# Mutating a minibinder against integration host factor subunit alpha

The target is integration host factor subunit alpha.

Target sequence: MPKTFTKTDLIQTIQQENGFPRKRSSEAVESILSIIKETLESGEDVLISGFGKFCVKEKSERRGRNPYTGDEMLLRPRKVVTFRCSGKLRDKINGS

Starting binder: SFRLEINRPIQRALATLIRELARNGSSPATLARIIFLLIFFAAYEFVRENASDDDDDDDDDDDLREIENAFRLFEAYLRLMAAASS

The two are predicted to dock like this:
């Protein structure tokens, strides 16, 4: 399992599967990634019919601790993504 | 026949790449793999880019792990698709 899967790995995958020139592969990857990220940044879930969806959630402000002083501090809100598997896919994987 | 229904702006962005890969003989499983890699990588980068600057925030690691687990589920899904369609 690659722990550090990178954009270069993705571009190489496209090149290996199809023989696209590297420049063309890079341009396609950059454009597609930008559009997907814009969708997520707007708060819109990314749905893949029959598989599941990537749900955008906002983590609220919460209390934390300053690791240097030990004092209580507030952590800023941020958007995160969770994945929800479709019921049909879950049933197939579990041997339905 | 293989079909993926995804958000329309994303589907439009993928259309040229999918068409070219299919023209070059890529299998439906290969096309699905590439599409999902793009979506997973974008989601992974989105979570990492939004991660707090705070040191040792375990919540950020859990969020990234959830994306990685979704990728493992996708790999299982591809095996099921290959077995069913072949």
């Amino acid at each position: 399992m690659p722990k550090t899967f990178t954009k270069t790995d993705l571009i190489q995958t496209i090149q290996q599967e199809n023989g696209f020139p590297r420049k063309r592969s890079s341009e396609a990857v950059e454009s597609i990634l930008s559009i997907i990220k814009e969708t997520l940044e707007s708060g819109e879930d990314v749905l893949i019919s029959g598989f599941g969806k990537f749900c955008v959630k906002e983590k609220s402000e919460r209390r934390g601790r300053n690791p240097y002083t030990g004092d209580e501090m507030l952590l800023r809100p941020r958007k995160v993504v969770t994945f929800r598997c479709s019921g049909k896919l879950r049933d197939k994987i579990n041997g339905s | 026949s293989f079909r993926l229904e995804i958000n329309r702006p994303i589907q439009r962005a993928l259309a040229t790449l999918i068409r070219e890969l299919a023209r070059n003989g890529s299998s439906p499983a290969t096309l699905a793999r590439i599409i999902f890699l793009l979506i997973f990588f974008a989601a992974y980068e989105f979570v990492r880019e939004n991660a707090s600057d705070d040191d040792d925030d375990d919540d950020d690691d859990d969020d990234l792990r959830e994306i990685e687990n979704a990728f493992r589920l996708f790999e299982a899904y591809l095996r099921l698709m290959a077995a069913a369609s072949s």

All structures and outcomes here are model predictions, so experiments could show something different.

## Mutant 1

With S1->R/E5->K/L38->F in the binder, predicted binding is essentially unchanged. L38, on the binder's second helix, lies against target L10, V29 and I32, and the larger phenylalanine also reaches I14 and L33. Loop residue 5 hydrogen-bonds to target S49 through its backbone, which survives the charge reversal, while residue 1 makes no lasting contact either way. The starting design remains the parent.

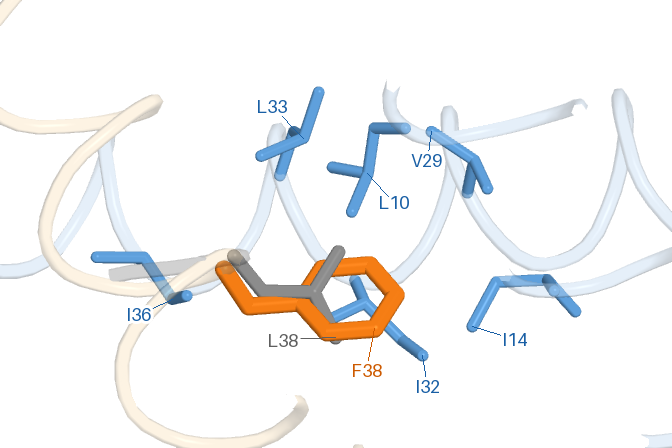
L38->F beside target L10, I14, V29, I32 and L33, with the old side chain gray, the new one orange and the target's residues blue. Throughout, dashed lines are the polar contacts of just the one model drawn; a bond that most other predictions lack is treated as absent in the text.

## Mutant 2

N7->H/I10->Q is strongly disfavored by the calculation, which cannot place the mutant reliably. In the parent, loop residue N7 hydrogen-bonds to target E44 and the backbone of D45 and L47, while I10, on the first helix, rests against target I36, T39 and V46. Histidine may not reproduce those bonds, and glutamine brings polarity to a mostly greasy patch. Either could be responsible.

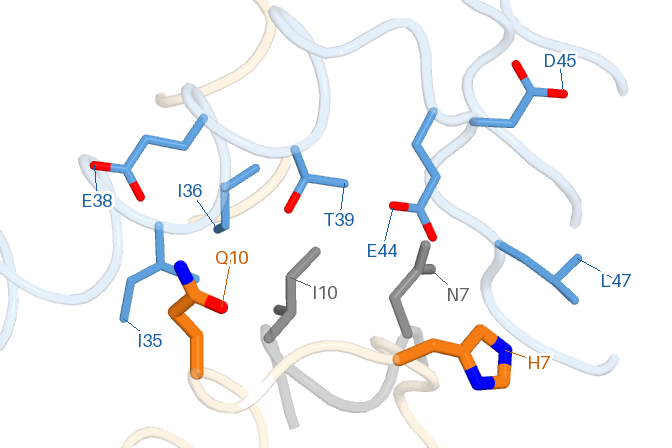
N7->H/I10->Q laid onto the parent's pose, near target I36, T39, E44, D45 and L47.

## Mutant 3

Predicted affinity falls sharply for F41->L/A42->K/D63->T, and no dependable complex emerges. On the parent's second helix, F41 covers target F5, T6, K7, L10 and L33, and A42 sits against I36. D63, on the third helix, forms a salt bridge with target K59. Crowding a charged lysine into alanine's hydrophobic spot is a plausible cause, though the smaller residue 41 and the missing acid could also contribute.

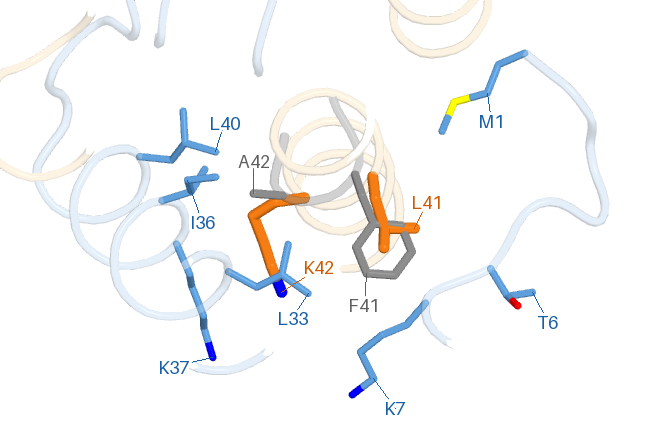
F41->L/A42->K with target T6, K7, L33, I36 and K37.

## Mutant 4

L4->F/D60->S/A70->L leaves computed binding about where it was. Phenylalanine in the opening loop settles against target I48, which leucine only grazed. On the third helix, serine gives up D60's salt bridge to target R78, and leucine meets target F83 just as A70 did. Binder E66 also loses its contacts, so gains and losses may cancel.

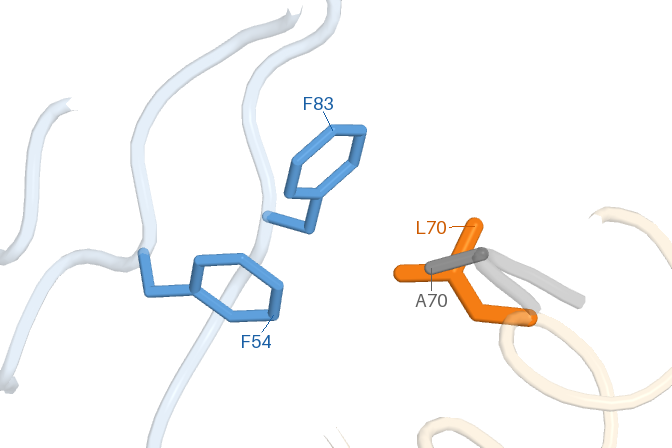
A70->L next to target F54 and F83.

## Mutant 5

A13->I/L14->A/A70->Y is much less likely to bind, by the model, and its position on the target is uncertain. The parent's first helix sets A13 against target I35 and L14 against I32, so these mutations add bulk at one spot and remove it next door. Tyrosine may also be too big beside target F83, although leucine was tolerated there. The three effects cannot be separated.

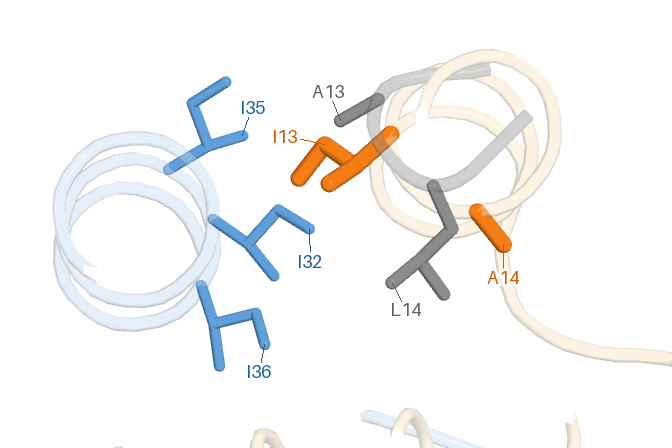
A13->I/L14->A facing target I32, I35 and I36.

## Mutant 6

Computed binding goes down with N7->F/F41->L. Phenylalanine at binder position 7 leans on target T39 and E44 but cannot make asparagine's side-chain hydrogen bonds. Leucine at 41 keeps target K7 and L33 while letting go of F5, T6 and L10. Both losses probably matter. Since this mutant still docks, F41->L alone seems unlikely to explain mutant 3.

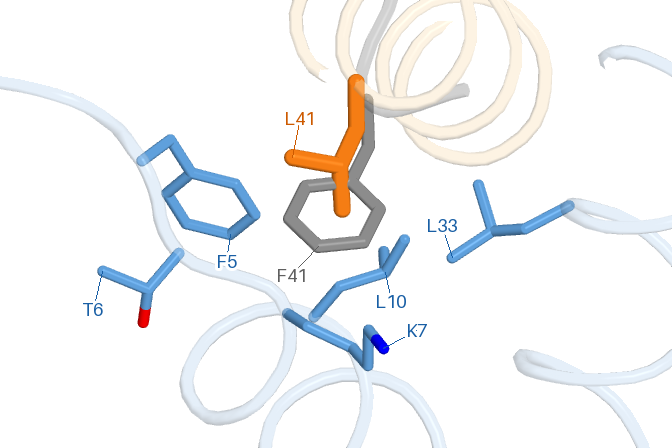
F41->L among target F5, T6, K7, L10 and L33.

## Mutant 7

For E66->D/E68->Y, on the binder's third helix, predicted affinity hardly moves. The shorter aspartate preserves both the contact with target T82 and the hydrogen bond to the backbone of F83. Residue 68 trades contact with target M1 for a brush with P2, suggesting that little depends on this end of the target chain.

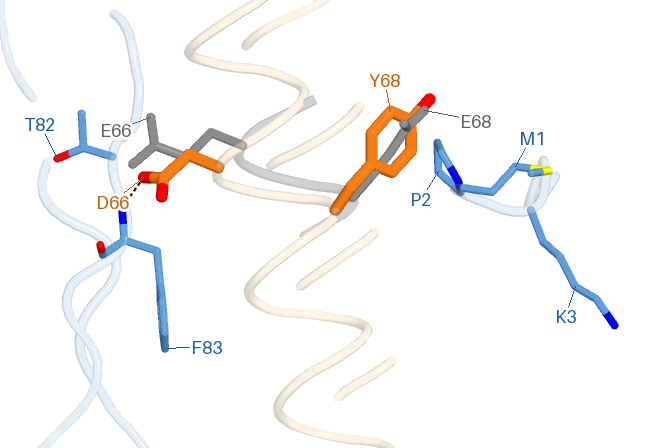
E66->D/E68->Y with target M1, P2, T82 and F83.

## Mutant 8

N7->S/A51->G reduces predicted binding. Serine is polar but apparently too short to replace asparagine: it only skims target T39 and E44, and the hydrogen bonds to E44, D45 and L47 disappear. A51 had little contact to lose, just a brush with target R76, but glycine could loosen the end of the binder's second helix.

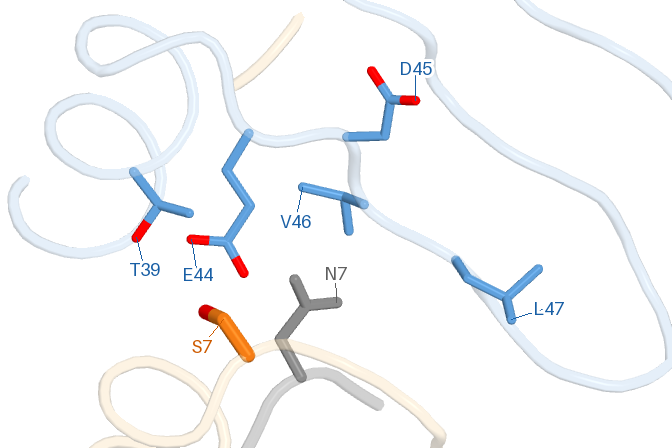
N7->S near target T39, E44, D45 and L47.

## Mutant 9

The calculation has no clear preference between E5->D/L14->S/L73->G and the parent. Aspartate keeps the backbone hydrogen bond to target S49 and adds contact with that residue, and serine at 14 still touches target I32. Glycine on the third helix abandons L73's contacts with target C85, L89 and I93. The contacts do not explain why that costs so little.

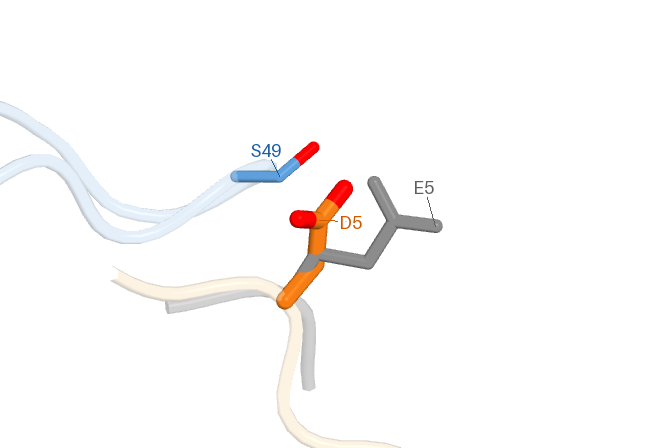
E5->D alongside target S49.

## Mutant 10

S26->T/L38->Y is disfavored by the calculation. Threonine, in the loop after the first helix, gains a hydrogen bond to target E17, which serine hardly reached. Tyrosine keeps leucine's partners, target L10, V29 and I32, and adds L33. Phenylalanine was tolerated here in mutant 1, so the likely problem is a hydroxyl among nonpolar side chains, although the threonine cannot be ruled out.

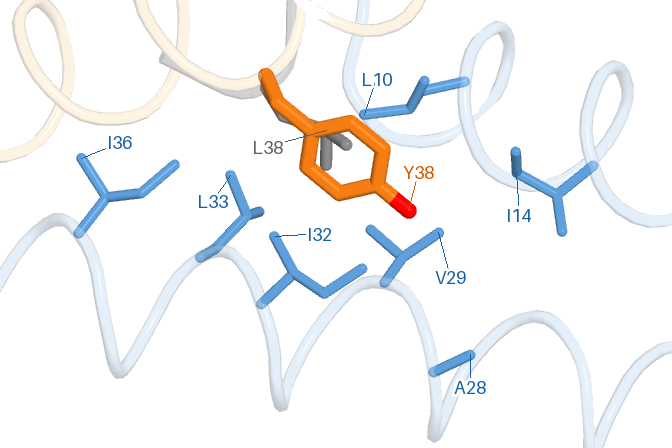
L38->Y surrounded by target L10, I14, V29, I32 and L33.

## Mutant 11

Predicted affinity falls with E5->M/E49->P/E66->R. Methionine retains the backbone bond to target S49 and adds contact there. Proline removes E49's salt bridge to target K37 and may distort the second helix, where binder N50 loses its hydrogen bond to the backbone of target K79. Arginine at 66 only grazes target T82 and F83, without the backbone bond that both acids made. The latter two mutations are the likelier causes.

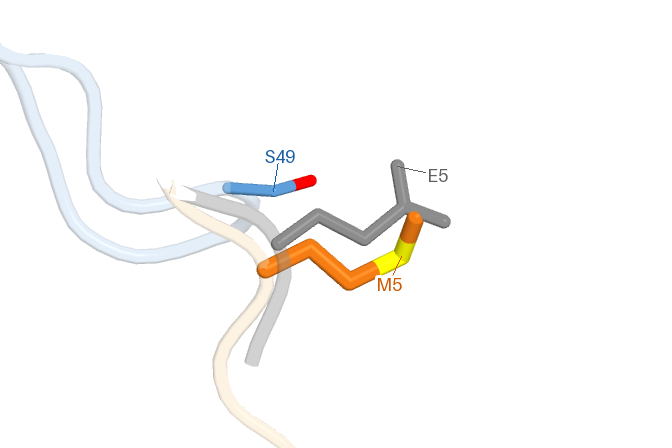
E5->M beside target S49.

## Mutant 12

With I10->S/F46->W/Y77->W, computed binding drops steeply and the model finds no trustworthy arrangement. Serine removes most of the side chain that met target I36, T39 and V46. In the parent, F46 on the second helix nestles among target L40, E41, K79 and V81, and Y77 on the third meets F51 and L89. Tryptophan might overfill either site, but no single mutation can be blamed.

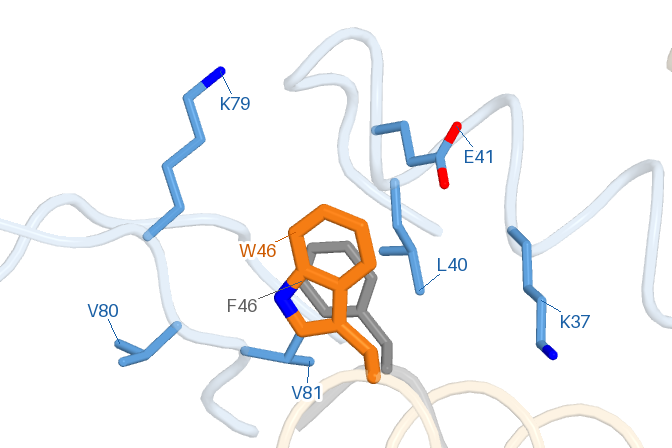
F46->W amid target L40, E41, K79 and V81.

## Mutant 13

L21->M/L38->F/D60->Y improves predicted binding. Where L21 on the first helix touched target N18, methionine lies against E17 and hydrogen-bonds to N18 through its backbone. F38 again extends leucine's reach to target I14 and L33. Tyrosine gives up D60's salt bridge to target R78, but binder D63 picks that arginine up.

Fuller hydrophobic packing may help, yet L38->F brought no net gain in mutant 1, so the credit belongs to the combination. All three mutations carry forward in the new parent.

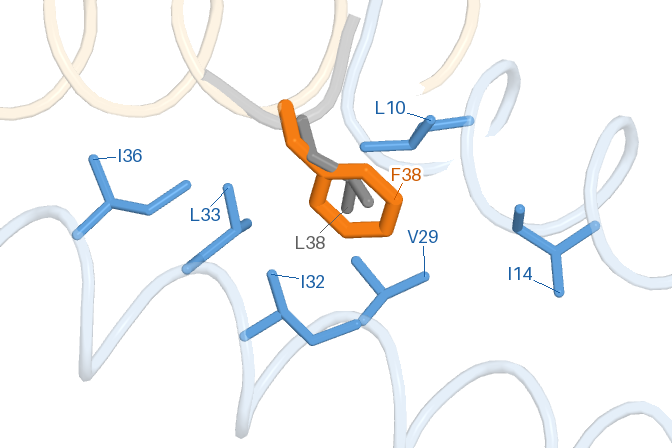
L38->F with target L10, I14, V29, I32 and L33.

## Mutant 14

Against the new parent, F41->Y/E68->R makes little difference to predicted affinity. Tyrosine keeps target T6 and L33 and exchanges K7 for F5. These partly polar surroundings may accommodate a hydroxyl better than those of binder position 38. Residue 68 goes from no stable contact to a fleeting one with target K3.

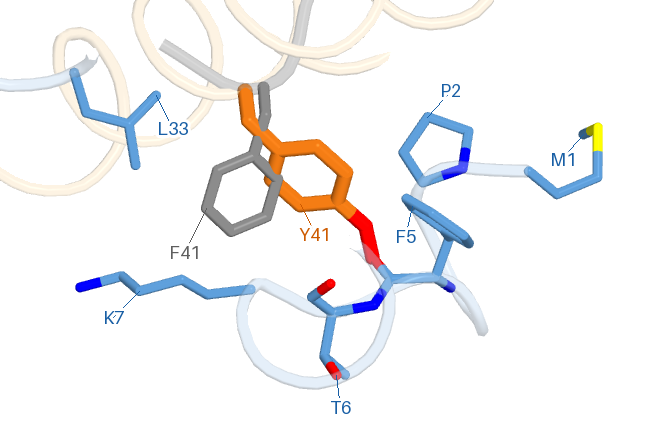
F41->Y near target F5, T6, K7 and L33.

## Mutant 15

By the model, N7->Y/I10->L/S52->W is far less likely to bind, and no convincing docked structure results. Tyrosine probably cannot recreate asparagine's bonds to target E44, D45 and L47. Leucine is as hydrophobic as isoleucine but branches differently, which could spoil the fit against target I36 and V46. Loop residue S52 has no regular partner in the parent, and tryptophan's effect there is unknown.

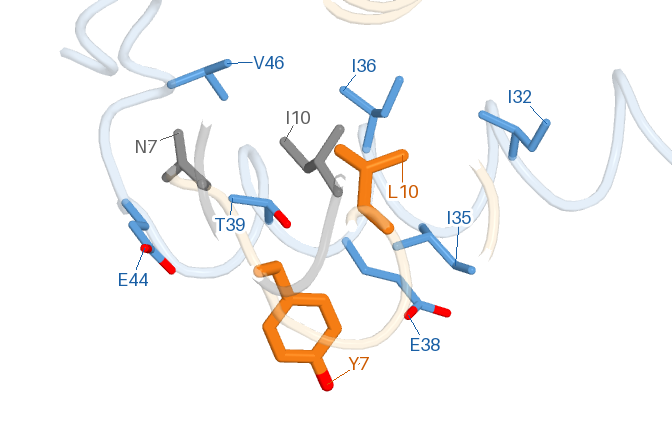
N7->Y/I10->L overlaid on the parent's pose, with target I36, T39, E44 and V46.

## Mutant 16

Predicted binding is reduced by I10->F/F38->L. The ring at binder position 10 keeps target I36 but shifts from V46 toward I32 and I35, while binder L14 loses contact with I32. Returning to leucine at 38 retains target L10 and I32 but drops I14, V29 and L33. Poorer filling of this hydrophobic surface is a reasonable explanation, with either mutation potentially responsible.

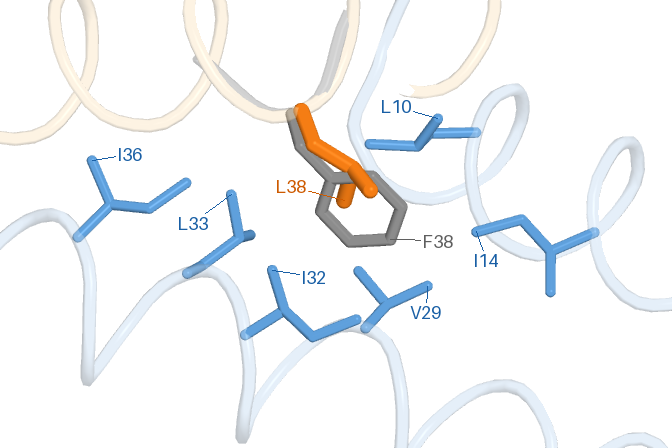
F38->L opposite target L10, I14, V29, I32 and L33.

## Mutant 17

E68->Q/Y77->L leaves predicted binding practically unchanged. Neither glutamate nor glutamine at 68 holds on to the target. Leucine at 77 keeps target L89 and swaps F51 for I93, so this part of the third helix seems able to use a nonpolar chain in place of a ring.

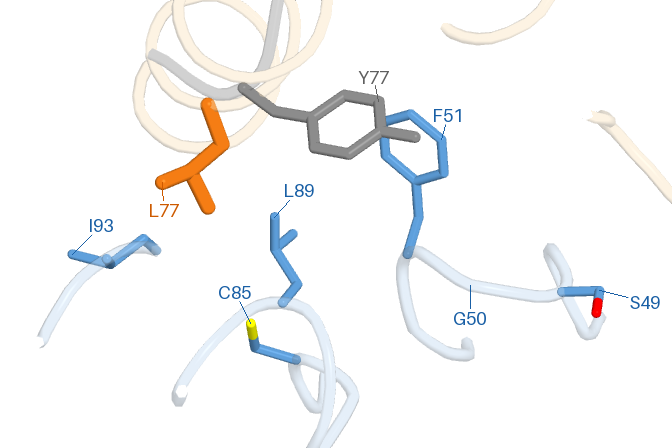
Y77->L by target F51, L89 and I93.

## Mutant 18

Computed binding goes down heavily for L17->R/I34->F/F46->R, with no reliable placement on the target. In the parent, L17 on the first helix touches target I14 and I32, and I34 on the second touches T13 and I14. Arginine at 17 would put charge against hydrophobic residues, while at 46 it would replace a ring near target L40, V81 and the positive K79. Added bulk at 34 may contribute too.

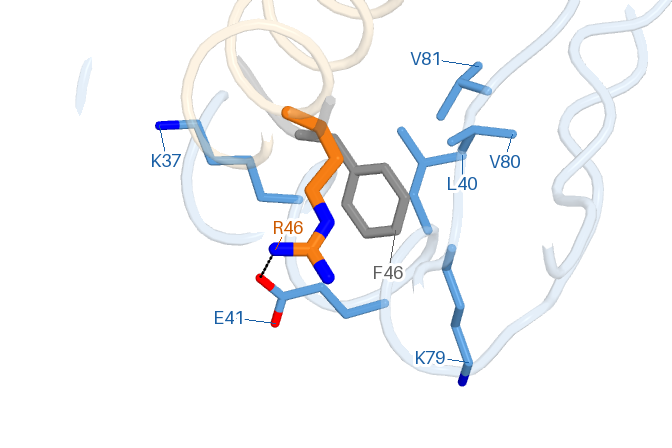
F46->R with target K37, L40, K79 and V81.

## Mutant 19

F40->Y/D57->N is favored by the calculation. Residue 40, on the second helix, has no persistent target contact in either parent or mutant. Asparagine in the acidic loop gives up D57's salt bridges to target R62 and R78, while elsewhere binder E45 gains one with target K7. These contacts do not clearly explain the gain, though trimming the loop's crowded negative charge might help. Both mutations are kept.

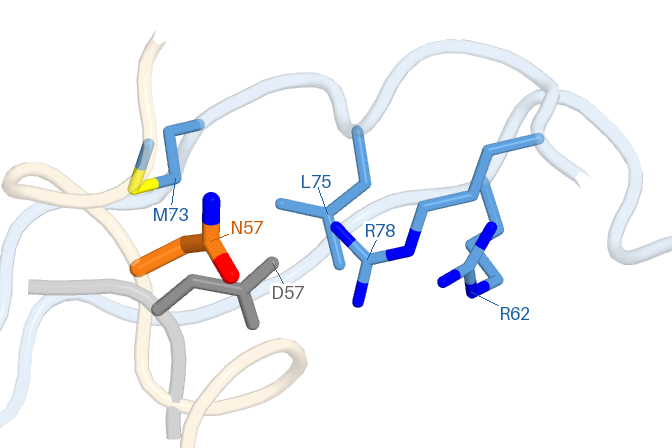
D57->N near target R62, L75 and R78.

## What the predictions favor

The best design overall is mutant 19, which differs from the start by L21->M/L38->F/F40->Y/D57->N/D60->Y and has a confidently modelled interface.

Final binder: SFRLEINRPIQRALATLIREMARNGSSPATLARIIFLFIYFAAYEFVRENASDDDDNDDYDDDLREIENAFRLFEAYLRLMAAASS

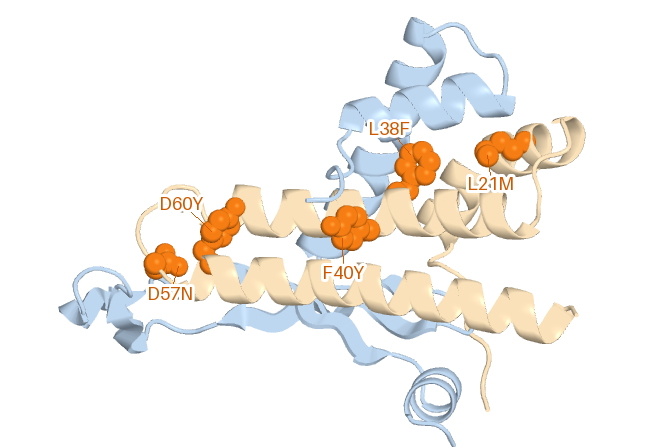
The whole final complex, with the target pale blue, the binder pale orange and side chains that differ from the start as orange spheres.

The predictions favor close hydrophobic packing against the target's helices, especially L10, I14, V29, I32, L33 and I36. The binder supplies this with isoleucine at 10, leucines at 14 and 17, phenylalanine at 38, an aromatic ring at 41 and a small alanine at 42. Binder F46 covers target L40 and V81, while the third helix meets target F51, F54 and F83.

Among polar contacts, the predictions favor asparagine at binder position 7, bonding to target E44 and the backbone of D45 and L47. Every mutant replacing N7, I10 or F46 has lower predicted affinity, though each carries other mutations too. Either acid at binder position 66 reaches the backbone of target F83. Binder E45, E49, D59 and D63 pair with the target's lysines and arginines, whereas the acids at 57 and 60 appear dispensable. Positions 5 and 68 tolerate varied side chains.

Because mutations always come in groups, the warnings are inferences. The calculations argue against charge at binder positions 17, 42 and 46, polar residues or a change of shape at 10, a hydroxyl at 38, proline at 49, and anything that breaks N7's hydrogen bonds.